# A nanobody against a Burkholderiales S9 family peptidase

The starting design was a 126-residue nanobody that sat with its CDR3 loop laid along an S9 family peptidase from Burkholderiales.

Target sequence: MVFSSPAGAQERVQRSFPADALRGALLVTDPPDVQLNAKTARLAPGARIRGANNLLVLSASLAGQKLLVHYTRDGEGLLKDVWILRTDEAARFWPASAEEAARYRFDPAAQTWTR

Starting design: QVQLQESGGGLVQAGGSLRLSCAASGSISSSDSMGWYRQAPGKEREFVAGIFGRYFPDYADSVKGRFTISRDNAKNTVYLQMNSLKPEDTAVYYCAVIDYGDGPVILGPKGGTIYWGQGTQVTVSS

In silico complex, binder last:
């Protein structure tokens, strides 16, 4: 019997980000206060931050770190969902503003933005 | 291995301008951050400006409003436009690339491996 396994190799699970997610630079200052794209912002009550492995991460554990993320806002403009990006996710184009997003079409199955 | 080639340093009068360039080649990911640090004699190397995660410029407070960073992603080249130069800006300027590998994209040394250029001297005379 021959064992064949991809030793040390890991397939990255593709995450499906919602169409209203935007790319941003998050600096966790003093949670729930943060900076988003160098401007003051705030995490919503019950905001969910997911690490590169897609597990929940406490905002306090991220203090002082500047992170490349995808994020959504709630109806009051507070940060609701936050995903800390892996390098493979960051390598793909994603809009950084609603205005930029409006110039593209989003394919949710492919997770791509095209003109 | 990442190879970095800086250019554009030199001697300039206070109030003048310089434009630094840094071309990266070798094993560089499109998601890597590129930027500039500087080191004056007798001081620690300090962050100047960077393009965080290909999209987001960031600046040290001491250079905000005077320096502008930009990146040509097709050429993996980062530029630093330095205006309104002051004698305090005198330093060796180092291009840096931060390689995050497979991990999360986090700005700074704790986020990944930093590759340094050889540095280019900027001297601002009063």
């Amino acid at each position: 019997m021959v064992f064949s396994s991809p030793a040390g190799a890991q397939e990255r699970v593709q995450r499906s980000f919602p169409a209203d997610a935007l790319r941003g630079a998050l600096l966790v200052t003093d949670p729930p206060d943060v900076q988003l794209n160098a401007k003051t912002a705030r995490l919503a009550p019950g905001a969910r931050i997911r690490g590169a492995n897609n597990l929940l991460v406490l905002s306090a554990s991220l203090a002082g770190q500047k992170l490349l993320v995808h994020y959504t806002r709630d109806g009051e403009g507070l940060l609701k969902d936050v995903w800390i990006l892996r390098t493979d996710e960051a390598a793909r184009f994603w809009p950084a503003s609603a205005e930029e997003a409006a110039r593209y079409r989003f394919d949710p199955a492919a997770q791509t933005w095209t003109r | 291995q990442v190879q970095l080639q800086e250019s554009g340093g030199g001697l300039v009068q206070a109030g003048g301008s310089l434009r630094l360039s840094c071309a990266a080649s070798g094993s560089i990911s499109s998601s890597d951050s590129m930027g500039w640090y500087r080191q004056a004699p007798g001081k620690e190397r300090e962050f100047v400006a960077g393009i965080f995660g290909r999209y987001f410029p960031d600046y040290a407070d001491s250079v905000k409003g005077r320096f502008t960073i930009s990146r040509d992603n097709a050429k993996n080249t980062v530029y630093l436009q330095m205006n309104s130069l002051k004698p305090e800006d005198t330093a060796v300027y180092y291009c840096a690339v931060i390689d995050y590998g497979d991990g999360p994209v986090i700005l700074g040394p704790k986020g990944g491996t930093i590759y340094w250029g050889q540095g280019t001297q900027v001297t601002v005379s009063s």

In CDR3, the backbone of V105 hydrogen-bonded to target L68 and L85, that of L107 to target K66, and those of G101 and G103 to target T87. CDR2 set F56 against a patch around target G24 and paired D58 with target K66, while S31 in CDR1 met the helix carrying target T87, A90 and A91.

Numbering is sequential along each chain and follows no antibody scheme. Every verdict on binding, like every structure, came from computation rather than measurement.

## Round 1: P104Y

In a word, the prediction for P104Y was worse. The CDR3 proline had rested against target A52, and the tyrosine variant could not be placed reliably. Proline restricts the backbone, so the loop may have lost a useful bend, or the larger ring may not have fitted. P104 stayed.

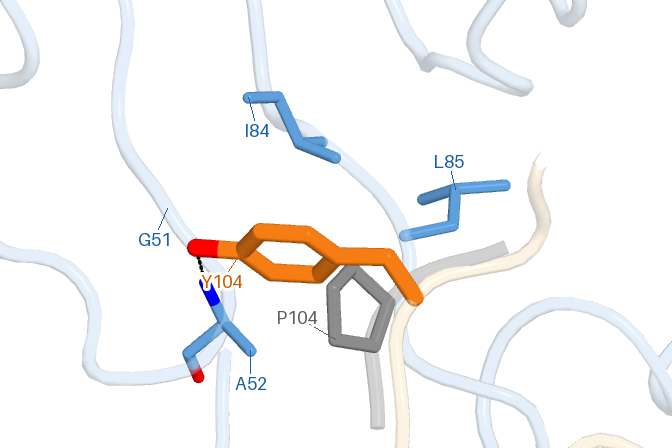
P104Y near target G51, A52, I84 and L85, with the old side chain in gray, the new one in orange and target residues in blue. The close-ups each come from a single predicted structure, whose polar contacts are dashed; only those that persist from model to model count as bonds in the text.

## Round 2: F56G

F56G, compared with the running best, produced looser predicted binding. In CDR2, the phenylalanine had covered target R23, G24, A25, L68 and A96. Glycine offers no side chain to cover that largely nonpolar patch, which probably explains why no dependable arrangement emerged. F56 was kept.

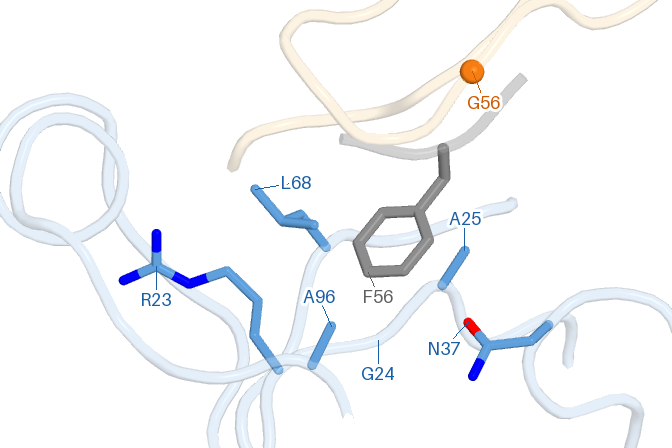
F56G with target R23, G24, A25, N37, L68 and A96.

## Round 3: Y100L

Following Y100L, modelled binding was essentially unaltered. Leucine leaned on target T87 from CDR3 as tyrosine had, suggesting that this contact needed neither the ring nor its hydroxyl. Elsewhere, binder F52 reached target A90 as binder S31 lost it, and binder L107 picked up target L68. The change was not carried forward.

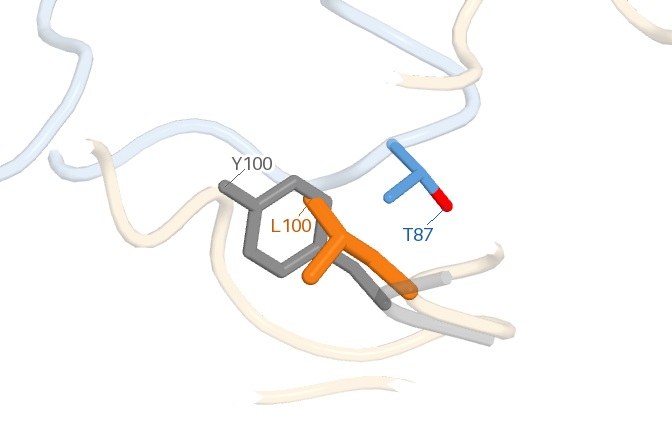
Y100L beside target T87.

## Round 4: F52Y

Predicted binding under F52Y was preserved. The CDR2 phenylalanine had made no consistent contact, and tyrosine only grazed target K66, so the added hydroxyl seemed to have little to do. The starting design remained the running best.

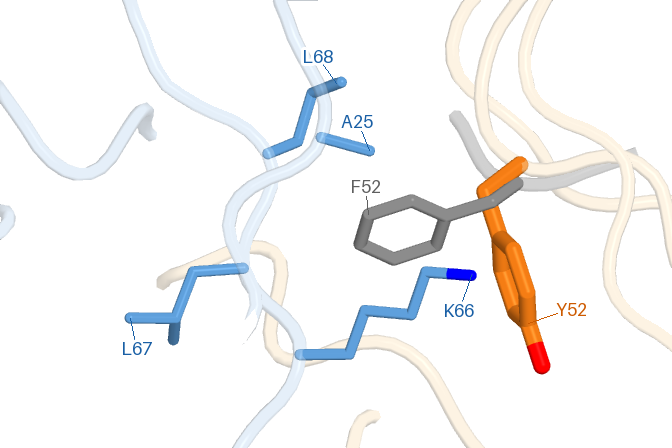
F52Y with target A25, K66, L67 and L68.

## Round 5: D102A

With D102A, the binder was predicted to hold the target about as firmly. The CDR3 aspartate had lain against target R12 and formed a salt bridge with it, whereas alanine merely brushed target R86 and T87. The bridge apparently added little, as can happen when water competes for both charges. The change was not adopted.

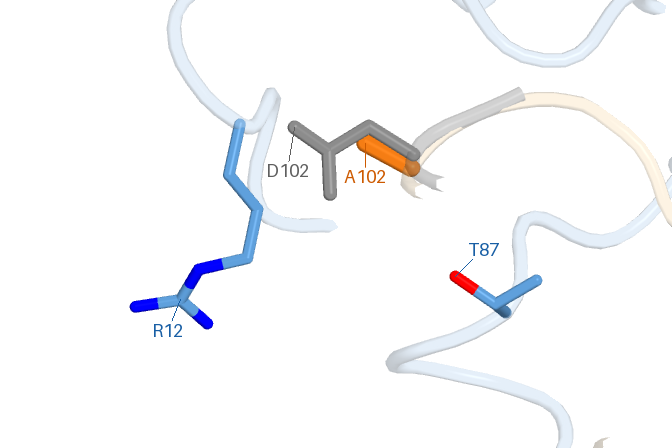
D102A with target R12 and T87.

## Round 6: G103D

The G103D variant was expected to bind less avidly than the running best. This CDR3 glycine had shared a backbone hydrogen bond with target T87, and the variant found no convincing fit. Glycine tolerates backbone angles that strain other residues, so aspartate may have distorted the loop. G103 stayed.

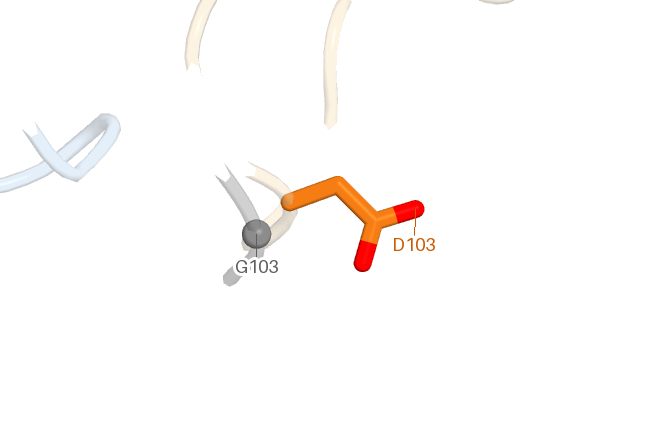
G103D, with no target residue close enough to be drawn.

## Round 7: L107F

Summed up in a word, the computed outcome of L107F was better. Both residues lay against target K66 and made the same backbone hydrogen bond with it, so the contacts did not explain the gain. A broad ring may cover the nonpolar stem of that lysine more fully. This CDR3 change entered the running best.

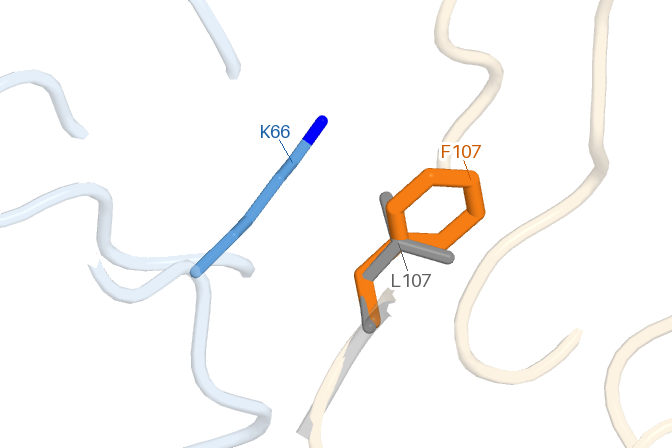
L107F beside target K66.

## Round 8: V105I

Set against the running best, V105I gave tighter modelled binding. Isoleucine kept the CDR3 backbone bonds to target L68 and L85 and the side-chain contacts with target L68 and T87, and it also reached target R86. Its extra carbon plausibly filled spare room, outweighing the loss of the backbone bond between binder G103 and target T87. V105I was carried forward with L107F.

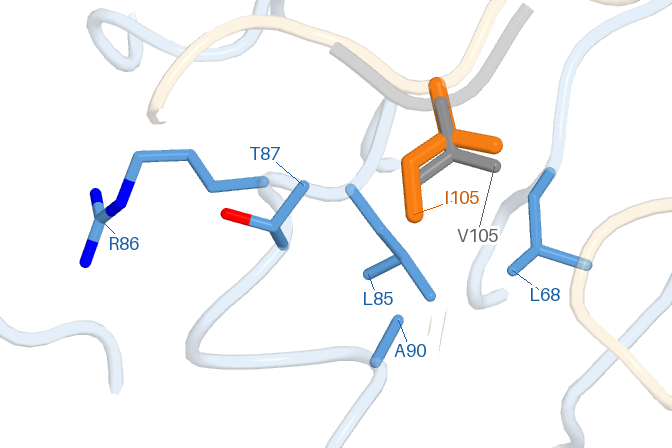
V105I among target L68, L85, R86, T87 and A90.

## Round 9: D58G

After D58G, predicted binding was reduced. The CDR2 aspartate had touched target K66 and formed a salt bridge with it, while glycine made no lasting contact. This charge pair appeared to matter, perhaps because binder F107 partly sheltered the same lysine from water. D58 was retained.

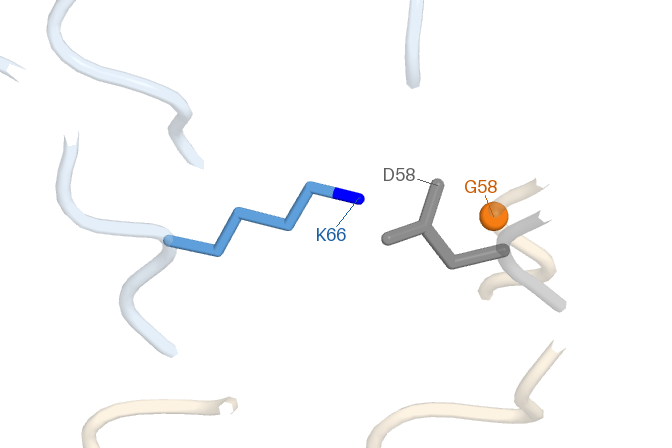
D58G beside target K66.

## Round 10: I105E

Under I105E, computed binding was severely impaired. Isoleucine had nestled among target L68, R86 and T87, and with glutamate the binder had no trustworthy placement. Burying a charge beside a leucine was probably too costly, even with an arginine nearby. I105 stayed.

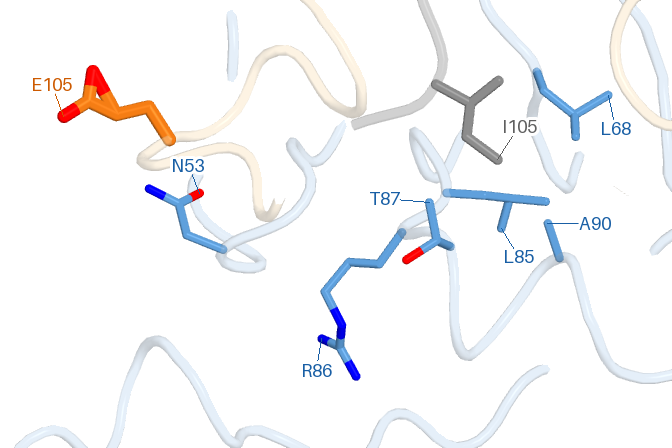
I105E, with the variant laid onto the earlier design's pose, among target N53, L68, L85, R86, T87 and A90.

## Round 11: I105H

With I105H, the binder held the target less firmly in the prediction. Histidine preserved the backbone bonds to target L68 and L85 and still met target L68 and T87, but traded target R86 for A90. Binder Y100 also lost touch with target T87. A flat, polar ring seemed to suit this site less well than a branched hydrocarbon, and the change was dropped.

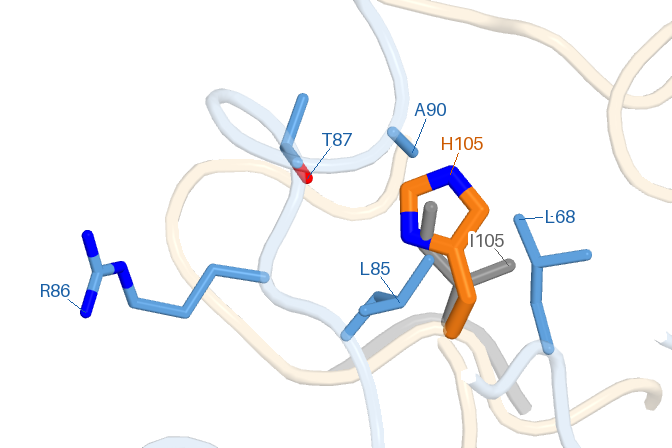
I105H among target L68, L85, R86, T87 and A90.

## Round 12: G101I

The G101I variant was predicted to bind far less avidly than the running best. The CDR3 glycine's backbone bond to target T87 gave way to a glancing contact, and the binder shifted. Binder I105 lost its backbone bonds to target L68 and L85, and binder P104 left target A52. New contacts, from binder Y100 to target L68 and L85 and from binder D102 to target R86, did not compensate. The added bulk probably pushed the loop out of register, and G101 was kept.

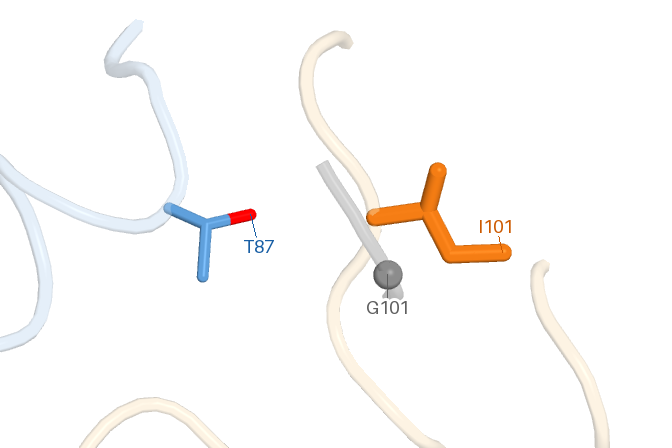
G101I beside target T87, with the old binder laid onto the new pose.

## Round 13: Y100T

The short verdict on Y100T was far worse predicted binding. Tyrosine had rested on target T87, and the threonine variant could not be positioned with any certainty. Since leucine had been tolerated in the starting design, threonine may have been too short or too polar, or its branch next to the backbone may have disturbed CDR3. Y100 remained.

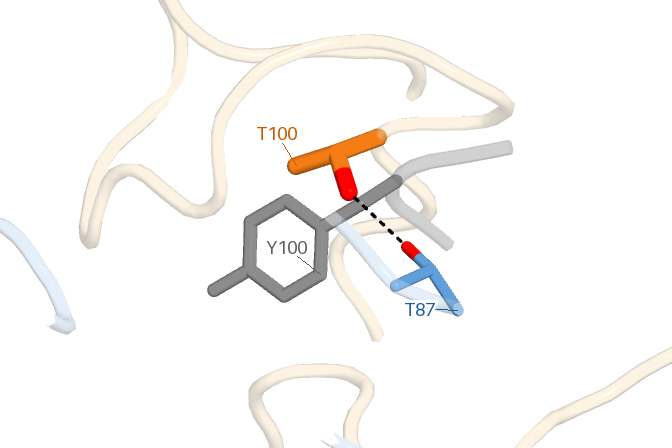
Y100T beside target T87.

## Round 14: D102S

Relative to the running best, D102S produced tighter computed binding. By now the aspartate had no salt bridge and only skimmed target R86 and T87. Serine made similarly faint contact with those residues and target R12, while binder S31 lost target A90, so the contacts offered no clear explanation. Alanine's earlier tie hints that a small polar group helped more than removing the charge did, though the surrounding design had since changed. D102S joined the running best.

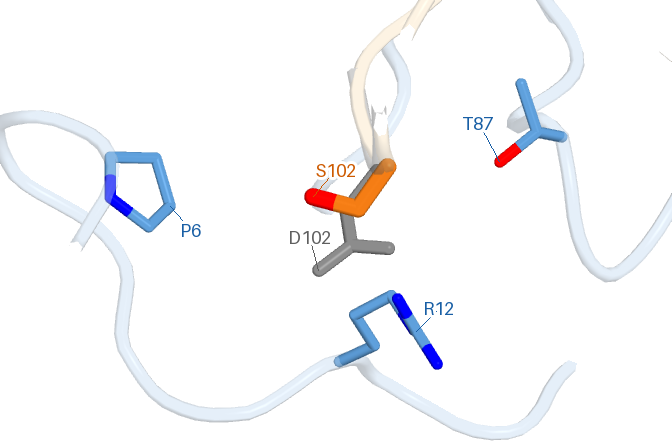
D102S with target P6, R12 and T87.

## Round 15: S31T

Following S31T, modelled binding was enhanced. The CDR1 serine had touched target T87 and hydrogen-bonded to its backbone. Threonine gave up that bond but spread across target T87, A90 and A91, suggesting that its extra methyl suited the alanine face of the helix. The change was kept.

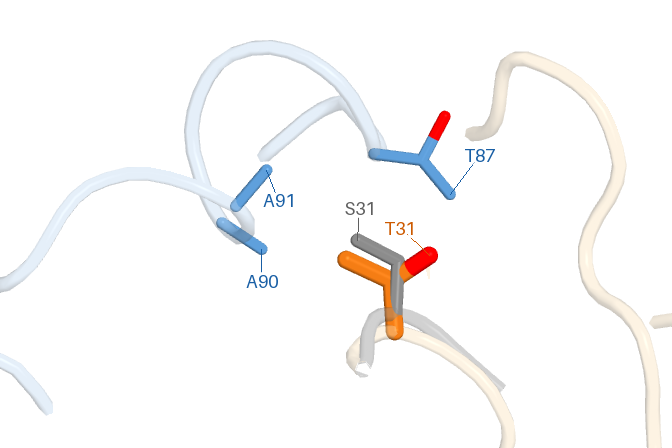
S31T with target T87, A90 and A91.

## The resulting design and what the target wants

The overall best combined S31T, D102S, V105I and L107F. It was predicted to bind far better than the start, and its interface was modelled with confidence.

Final design: QVQLQESGGGLVQAGGSLRLSCAASGSISSTDSMGWYRQAPGKEREFVAGIFGRYFPDYADSVKGRFTISRDNAKNTVYLQMNSLKPEDTAVYYCAVIDYGSGPIIFGPKGGTIYWGQGTQVTVSS

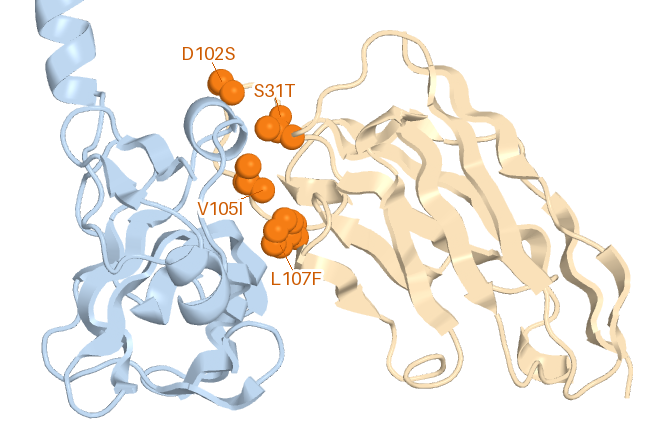
The whole final complex, with the target in pale blue, the binder in pale orange and side chains that differ from the start as orange spheres.

In this complex, binder F107 extended across target A25, K66, L67 and L68, and the backbone of binder S102 bonded to target T87. Binder F52 met target L68 and A90, binder Y55 hydrogen-bonded to target E100, and binder I106 lay against target Q65 and L67.

The predictions favor a CDR3 whose backbone pairs with target K66, L68, L85 and T87, supported by nonpolar side chains: isoleucine at binder position 105, phenylalanine at 107 and a sizeable residue such as tyrosine or leucine at 100. Within that loop they favor glycine at 101 and 103, serine at 102 and proline at 104. Outside it, they favor an aromatic ring at binder 56, an acid at binder 58 facing target K66, and threonine at binder 31 against the helix.

By the same predictions, the binder changes most worth avoiding are a negative charge at 105, bulk at 101 and threonine at 100. Histidine at 105, aspartate at 103, tyrosine at 104 and removal of the side chain at 56 or 58 were also disfavored.